# Side-chain substitutions in a minibinder against a universal stress protein

## The starting interface

The starting design is a 92-residue minibinder that lays a β-sheet across a largely helical surface of its target, a universal stress protein from Pseudomonadota. All structures and binding outcomes here are computer predictions, not measurements.

Target sequence: MKKILIALDGSDHSMRAVKMGCEIAQKFDAKVFLLRVLREPDLPKSLRQFAESEHIKGGPEAVLHRAAQYVLSQAEEIANDKGVKEVESEVLVGPPARTISKYSKNHHIDLIVMGRRGLSASSLKMSDIGDLLMGGVSRRVSNLAECGCLTVA

Starting design: MDPFQVEAPDGEELLREDGRPIPILDVPRGRPAFIFERSGTILIVSPEQRSQLLSFEQFEALRRAGPDALEEYLAERDDSEEGWAEYRARRR

The sheet covers target Leu47, Phe50, Val63, Ala67 and Tyr70. A long binder loop runs past target Arg66 and pairs with the backbone of target His55 and Lys57, while the binder's third helix rests beside target Phe50. Each mutant is made from, and compared with, the parent sequence, meaning the best binder so far.

## The sheet and its flanking loops

Mutant 1 carries F36K and L53I. Binder Phe36 lies against target Phe50, Glu54 and Ile56, and binder Leu53 also meets Phe50. The ranking is about the same. The lysine keeps target Phe50 and Glu54 but loses Ile56, and the isoleucine shifts to target Ser46. New packing from binder Phe34 onto target Phe50 may compensate. Neither substitution is kept.

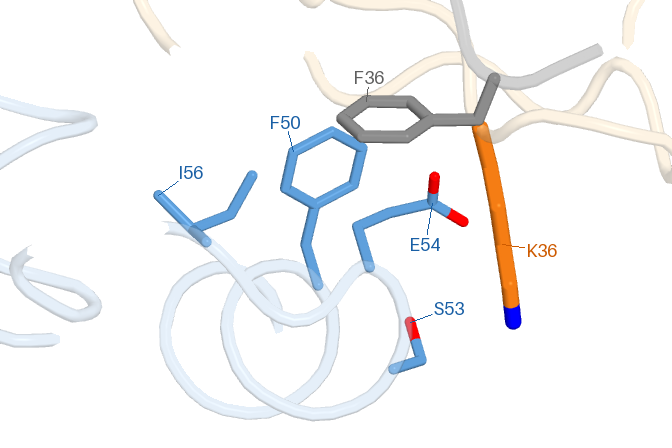
F36K is shown with the old side chain in gray, the new one in orange, and target Phe50, Ser53, Glu54 and Ile56 in blue. Throughout, dashed lines are the polar contacts of just the one model drawn; the discussion ignores those that don't recur across predictions.

Mutant 2 combines P32L, at a strand proline touching target Ala67 and Tyr70, with Q49S, at a glutamine contacting target Leu38 and the Arg39 backbone. It ranks far better and becomes the parent sequence. The leucine additionally reaches target Arg66, the serine hydrogen-bonds to target Arg36, and the backbone of binder Asp10 gains a bond to Arg66. Leucine plausibly suits the strand and fills the space better than proline, although the two substitutions are not tested apart.

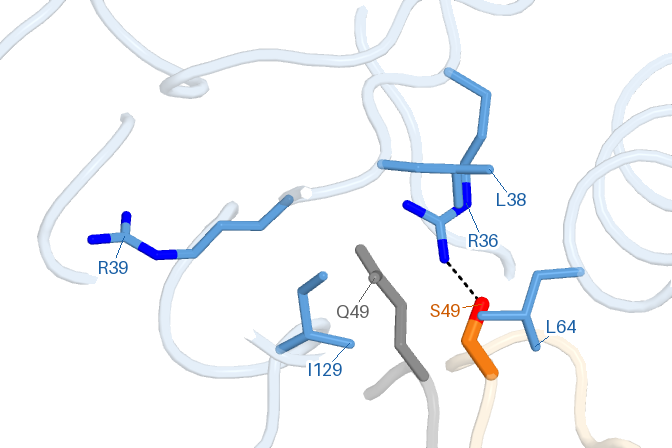
Q49S is shown with target Arg36, Leu38 and Arg39.

Mutant 3 introduces P9A and E17M. Binder Pro9 touches target Tyr70 and bonds through its backbone to Arg66, while binder Glu17 pairs with the backbone of target His55. The mutant ranks far worse. No reliable binding pose emerges, so contacts cannot explain the drop.

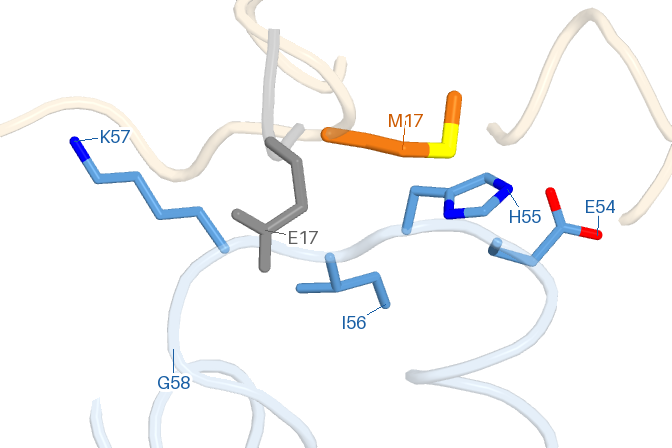
E17M is overlaid on the parent's pose near target His55, Ile56 and Lys57.

In mutant 4, E48Q and R91Q alter residues that only graze the target, around its Gly10 and Ser53 respectively. The modelled interaction is essentially unchanged, and the parent stays. Binder Gln48 bonds to the backbone of target Gly10 and binder Gln91 finds no lasting partner, suggesting that these peripheral side chains matter little.

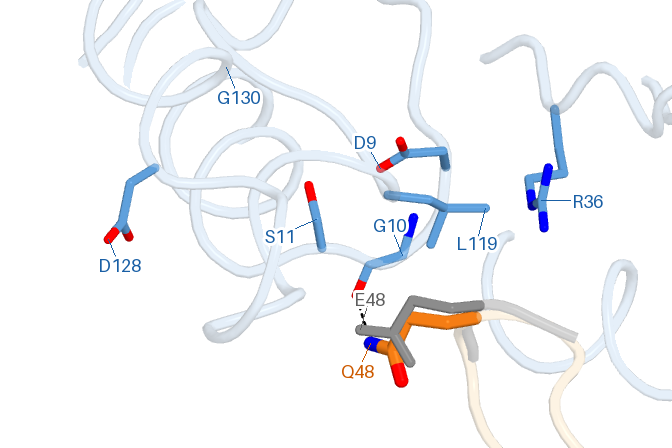
E48Q is shown with target Asp9, Gly10, Ser11 and Arg36.

Mutant 5 carries D10P, E17A and L53Y. Binder Asp10 touches target Arg66 and Ser73 and sits near the like-charged Glu77; the other two positions meet target His55 and Phe50. It ranks level with the parent and is not retained. The proline adds packing on target Tyr70, the alanine preserves the backbone pairing, and the tyrosine bonds to target Ser46 and the Leu47 backbone. These gains may be offset by removing the glutamate, or by binder Trp84 leaving target Leu47.

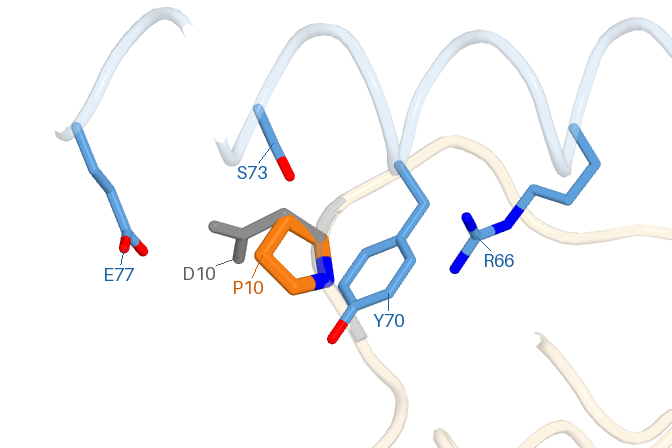
D10P is shown with target Arg66, Tyr70, Ser73 and Glu77.

## The surfaces around target Tyr70 and Phe50

Mutant 6 pairs L32V, at the leucine covering target Arg66, Ala67 and Tyr70, with G66D, at a binder position with no stable target contact. It ranks lower. The valine no longer reaches target Arg66, which also loses its bonds to the backbone of binder Pro9 and Asp10. Since the new aspartate makes no contact, the shorter side chain at position 32 is the likelier cause.

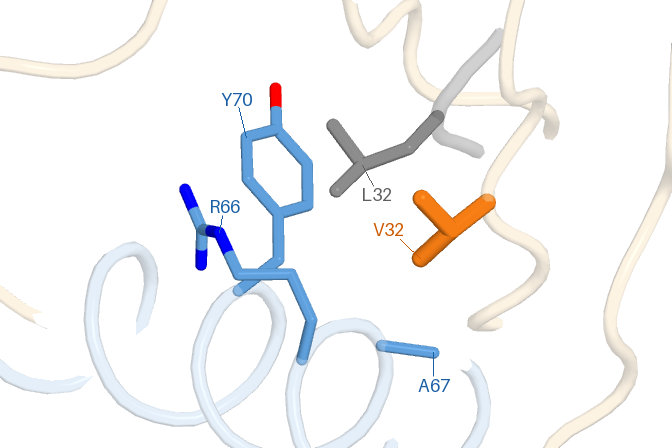
L32V is shown with target Arg66, Ala67 and Tyr70.

Mutant 7 combines G30A, F36Y and Y87R. Binder Gly30 skims target Tyr70 and Gln74, while binder Phe36 and Tyr87 both lie on target Phe50 and Glu54. The modelled interaction gets much weaker. The alanine remains marginal, the new tyrosine trades target Ile56 for Ser53, and the arginine holds no stable contact. Losing the packing and hydrogen bonding of binder Tyr87 is a plausible contributor.

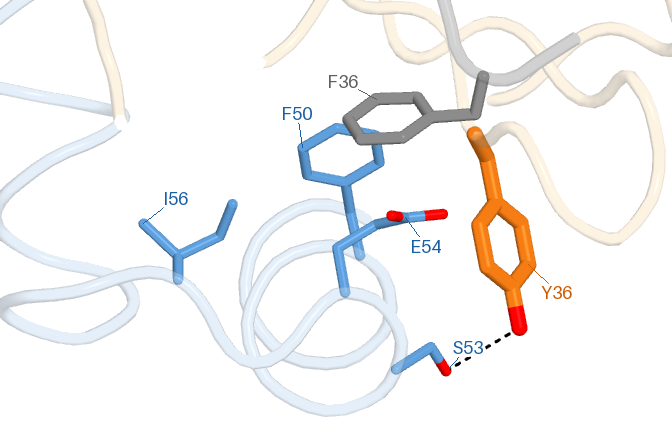
F36Y is shown with target Phe50, Ser53, Glu54 and Ile56.

In mutant 8, L32N and L53F replace the leucine on target Arg66, Ala67 and Tyr70 and the leucine on target Phe50. It underperforms badly in silico. The phenylalanine keeps Phe50 and adds target Ser46, but the asparagine loses target Arg66, as do the backbones of binder Pro9 and Asp10. The resemblance to mutant 6 suggests that binder Leu32 helps position this arginine for the loop.

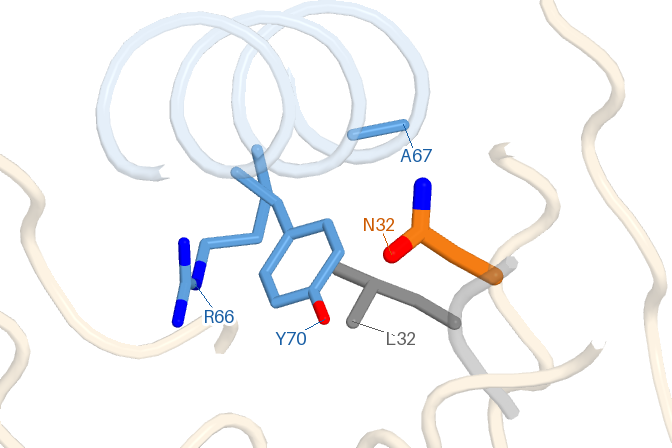
L32N is shown with target Arg66, Ala67 and Tyr70.

Mutant 9 carries G30L, S39N and W84N. The glycine lies at the edge of target Tyr70, the serine bonds to target Glu54, and the tryptophan covers target Ser46, Leu47 and Phe50. It ranks far lower. The complex cannot be placed with confidence, so blaming the lost aromatic surface is only conjecture.

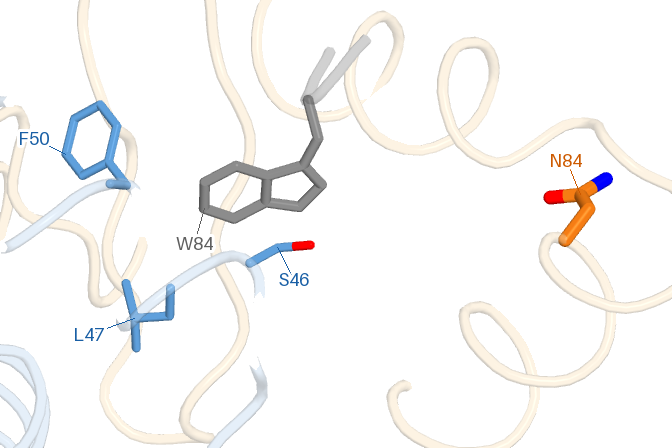
W84N is overlaid on the parent's pose near target Ser46, Leu47 and Phe50.

Mutant 10 combines D10P, S51V and L53Y. The aspartate sits by target Arg66, Ser73 and Glu77, the serine scarcely reaches target Leu47, and the leucine touches target Phe50. It ranks higher, and all three substitutions enter the parent sequence. The proline and tyrosine make much the same contacts as in mutant 5, while the valine packs against target Pro44 and Leu47. This nonpolar contact may explain the gain, but mutant 10 also differs from mutant 5 in retaining binder Glu17.

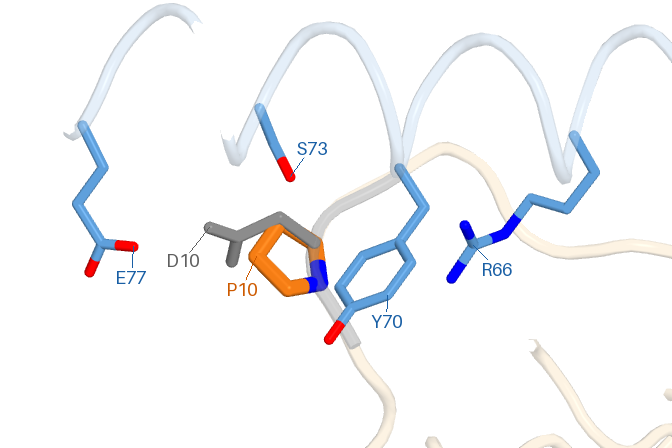
D10P is shown beside target Arg66, Tyr70, Ser73 and Glu77.

## The fourth strand and the long loop

Mutant 11 introduces I22T, R50D and Y53V. Binder Ile22 touches target Ile56, binder Arg50 has no steady partner, and binder Tyr53 engages target Ser46, Leu47 and Phe50. The modelled interaction weakens sharply. The threonine loses Ile56, the aspartate makes no contact, and the valine only brushes Phe50, without the tyrosine's hydrogen bonds. Reduced packing at both sites probably contributes, though the charge reversal may also matter.

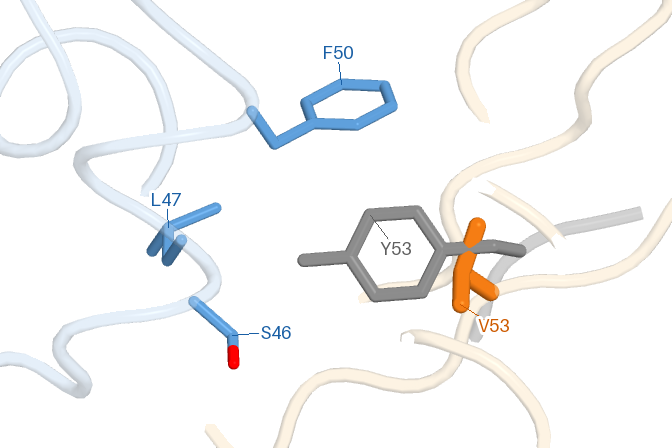
Y53V is shown with target Ser46, Leu47 and Phe50.

Mutant 12 pairs E12Q, at a glutamate bonded to target Arg66 and Gln69, with R88A, at an arginine lacking stable target contact. It ranks worse. The glutamine keeps only the backbone bond to Arg66, and the alanine touches nothing on the target. The carboxylate may be the better hydrogen-bond acceptor for target Gln69.

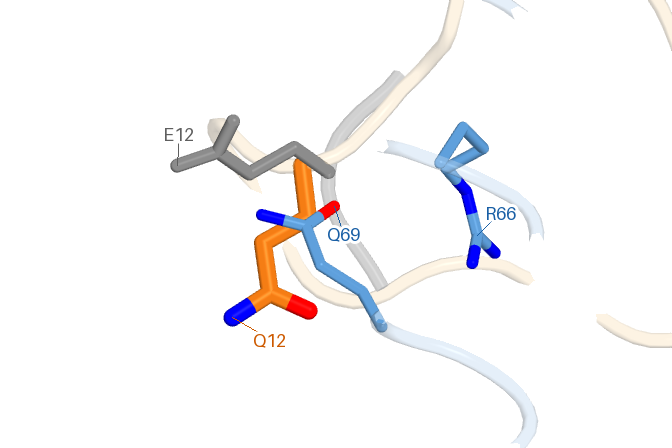
E12Q is shown with target Arg66 and Gln69.

Mutant 13 carries P9V, R16N and R92Q. Binder Pro9 contacts target Arg66 and Tyr70, binder Arg16 lightly touches target Glu54 through Lys57, and binder Arg92 has no lasting contact. This mutant underperforms the parent in silico. The substituted positions change their contacts little and offer no clear explanation, although binder Glu12 loses its side-chain hold on target Gln69.

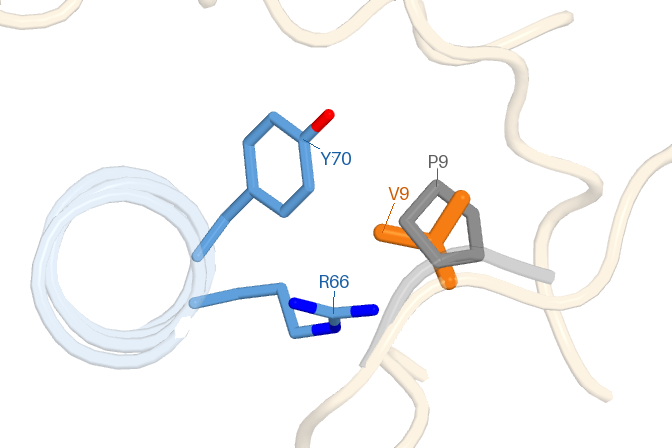
P9V is shown with target Arg66 and Tyr70.

## The region around target Glu54 and Ile56

In mutant 14, P10L replaces the proline on target Arg66, Tyr70 and Ser73, and F36H the ring on target Phe50, Glu54 and Ile56. It ranks much lower. The leucine still packs, but binder positions 9 and 10 lose their backbone bonds to target Arg66, and the histidine retains only target Glu54. A looser loop and reduced nonpolar cover could both contribute.

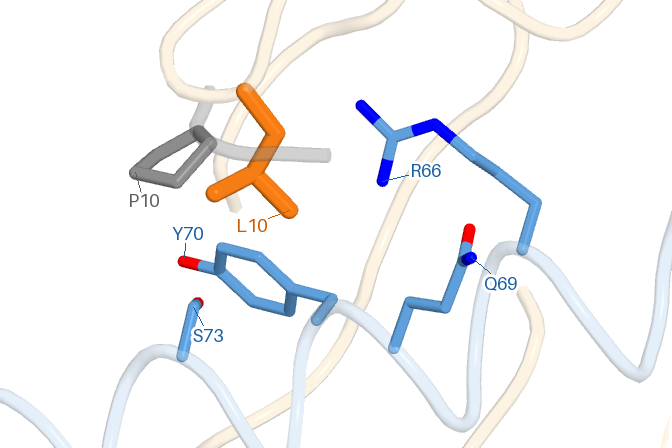
P10L is shown with target Arg66, Gln69, Tyr70 and Ser73.

Mutant 15 joins R31N, at an arginine just grazing target Tyr70, to F36Q, at the ring spanning target Phe50, Glu54 and Ile56. The modelled interaction becomes far weaker. The glutamine loses Ile56 and bonds to target Ser53, and the binder shifts its pose. Lysine also loses Ile56 in mutant 1 without penalty, so the shift may matter more than that contact.

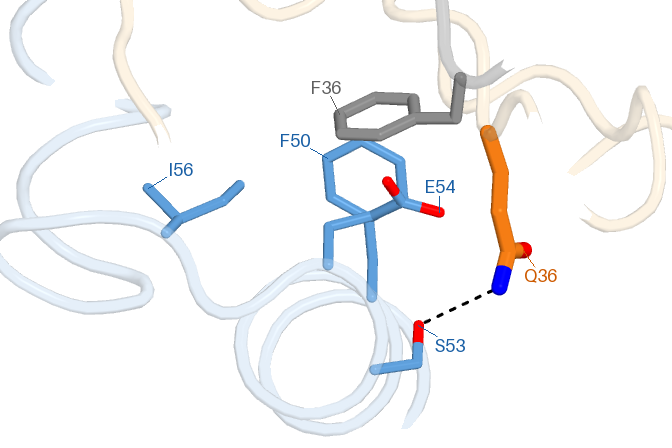
F36Q is shown with target Phe50, Ser53, Glu54 and Ile56.

## The edges of the interface

Mutant 16 carries E17D, V51A and Y53L. The glutamate pairs with target His55, the valine covers target Pro44 and Leu47, and the tyrosine meets target Ser46, Leu47 and Phe50. It ranks lower. The aspartate preserves the pairing, but the alanine loses Pro44 and the leucine keeps only Phe50. Giving up contacts gained in mutant 10 is the likely cost.

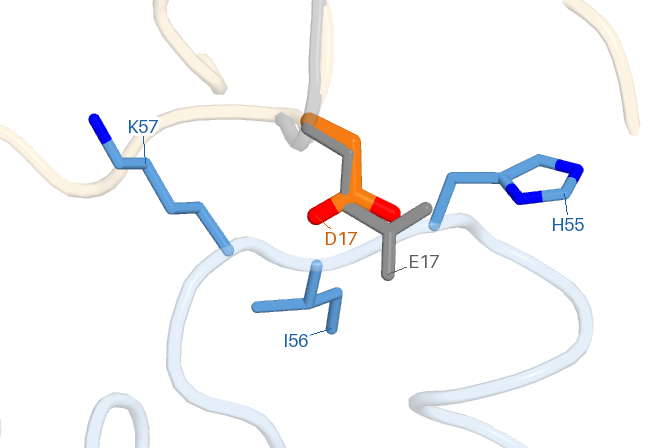
E17D is shown with target His55, Ile56 and Lys57.

Mutant 17 combines P9V, R29N and Y53W. The proline contacts target Arg66 and Tyr70, the arginine forms a salt bridge with target Asp12, and the tyrosine bonds to target Ser46 and Leu47. The modelled interaction gets weaker. The valine keeps its partners, but the salt bridge disappears and the tryptophan packs without hydrogen bonding. Either polar loss could matter, as could the valine, since binder Glu12 loosens from target Gln69 just as in mutant 13.

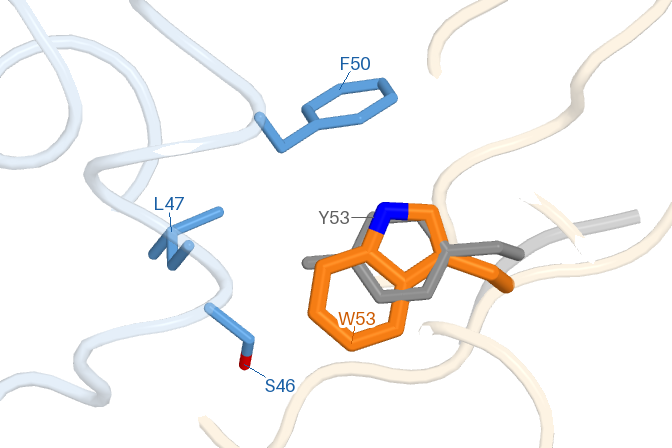
Y53W is shown with target Ser46, Leu47 and Phe50.

Mutant 18 introduces G11Q, at a glycine barely reaching target Arg66 and Gln69, and E17S, at the partner of target His55. It ranks worse. The serine maintains the pairing and the glutamine packs on target Arg66, but binder Pro9 and Pro10 lose their backbone bonds to that arginine. Glycine may permit a loop shape that glutamine disfavors.

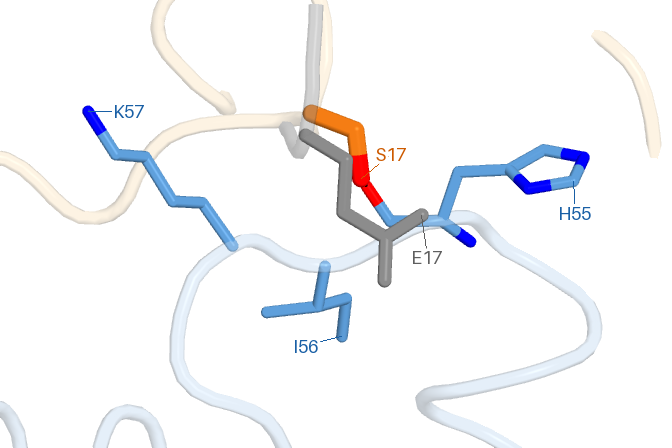
E17S is shown with target His55, Ile56 and Lys57.

## The interface as a whole

The best design is mutant 10, which carries D10P, P32L, Q49S, S51V and L53Y relative to the start. It ranks far better than the starting design, and its interface is predicted with confidence.

Final design: MDPFQVEAPPGEELLREDGRPIPILDVPRGRLAFIFERSGTILIVSPESRVQYLSFEQFEALRRAGPDALEEYLAERDDSEEGWAEYRARRR

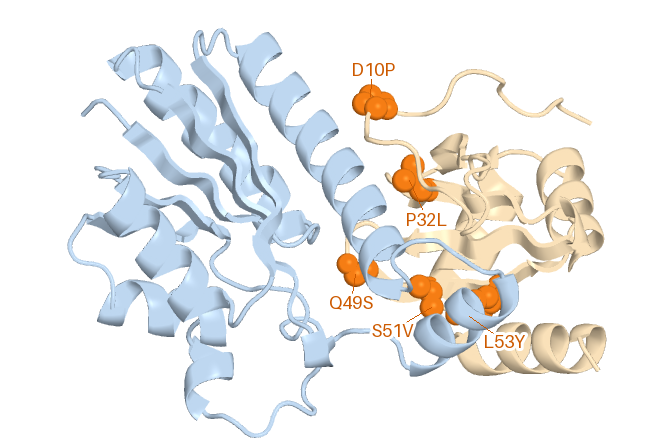
The final complex is shown with the target in pale blue, the binder in pale orange, and side chains that differ from the start as orange spheres.

Because substitutions are always tested in groups, individual preferences remain inferences. Around target Arg66 and Tyr70, the predictions favor leucine at binder position 32 and a loop whose backbone bonds to the arginine, here binder Pro9, Pro10, Gly11 and Glu12. From target Pro44 to Glu54, they favor valine at binder position 51, a hydrogen-bonding tyrosine at 53, and the aromatic cover of binder Trp84 and Tyr87. The favored design also places binder Ser49 against target Arg36, binder Arg29 against target Asp12, and binder Ile22 against target Ile56. Phenylalanine is the safest choice at binder position 36, although lysine is tolerated in one combination.

The predictions disfavor shorter or polar side chains at binder position 32, trimming positions 51 and 53 together, removing the third helix's aromatic rings, and loop substitutions that disturb the hydrogen bonds to target Arg66 or Gln69.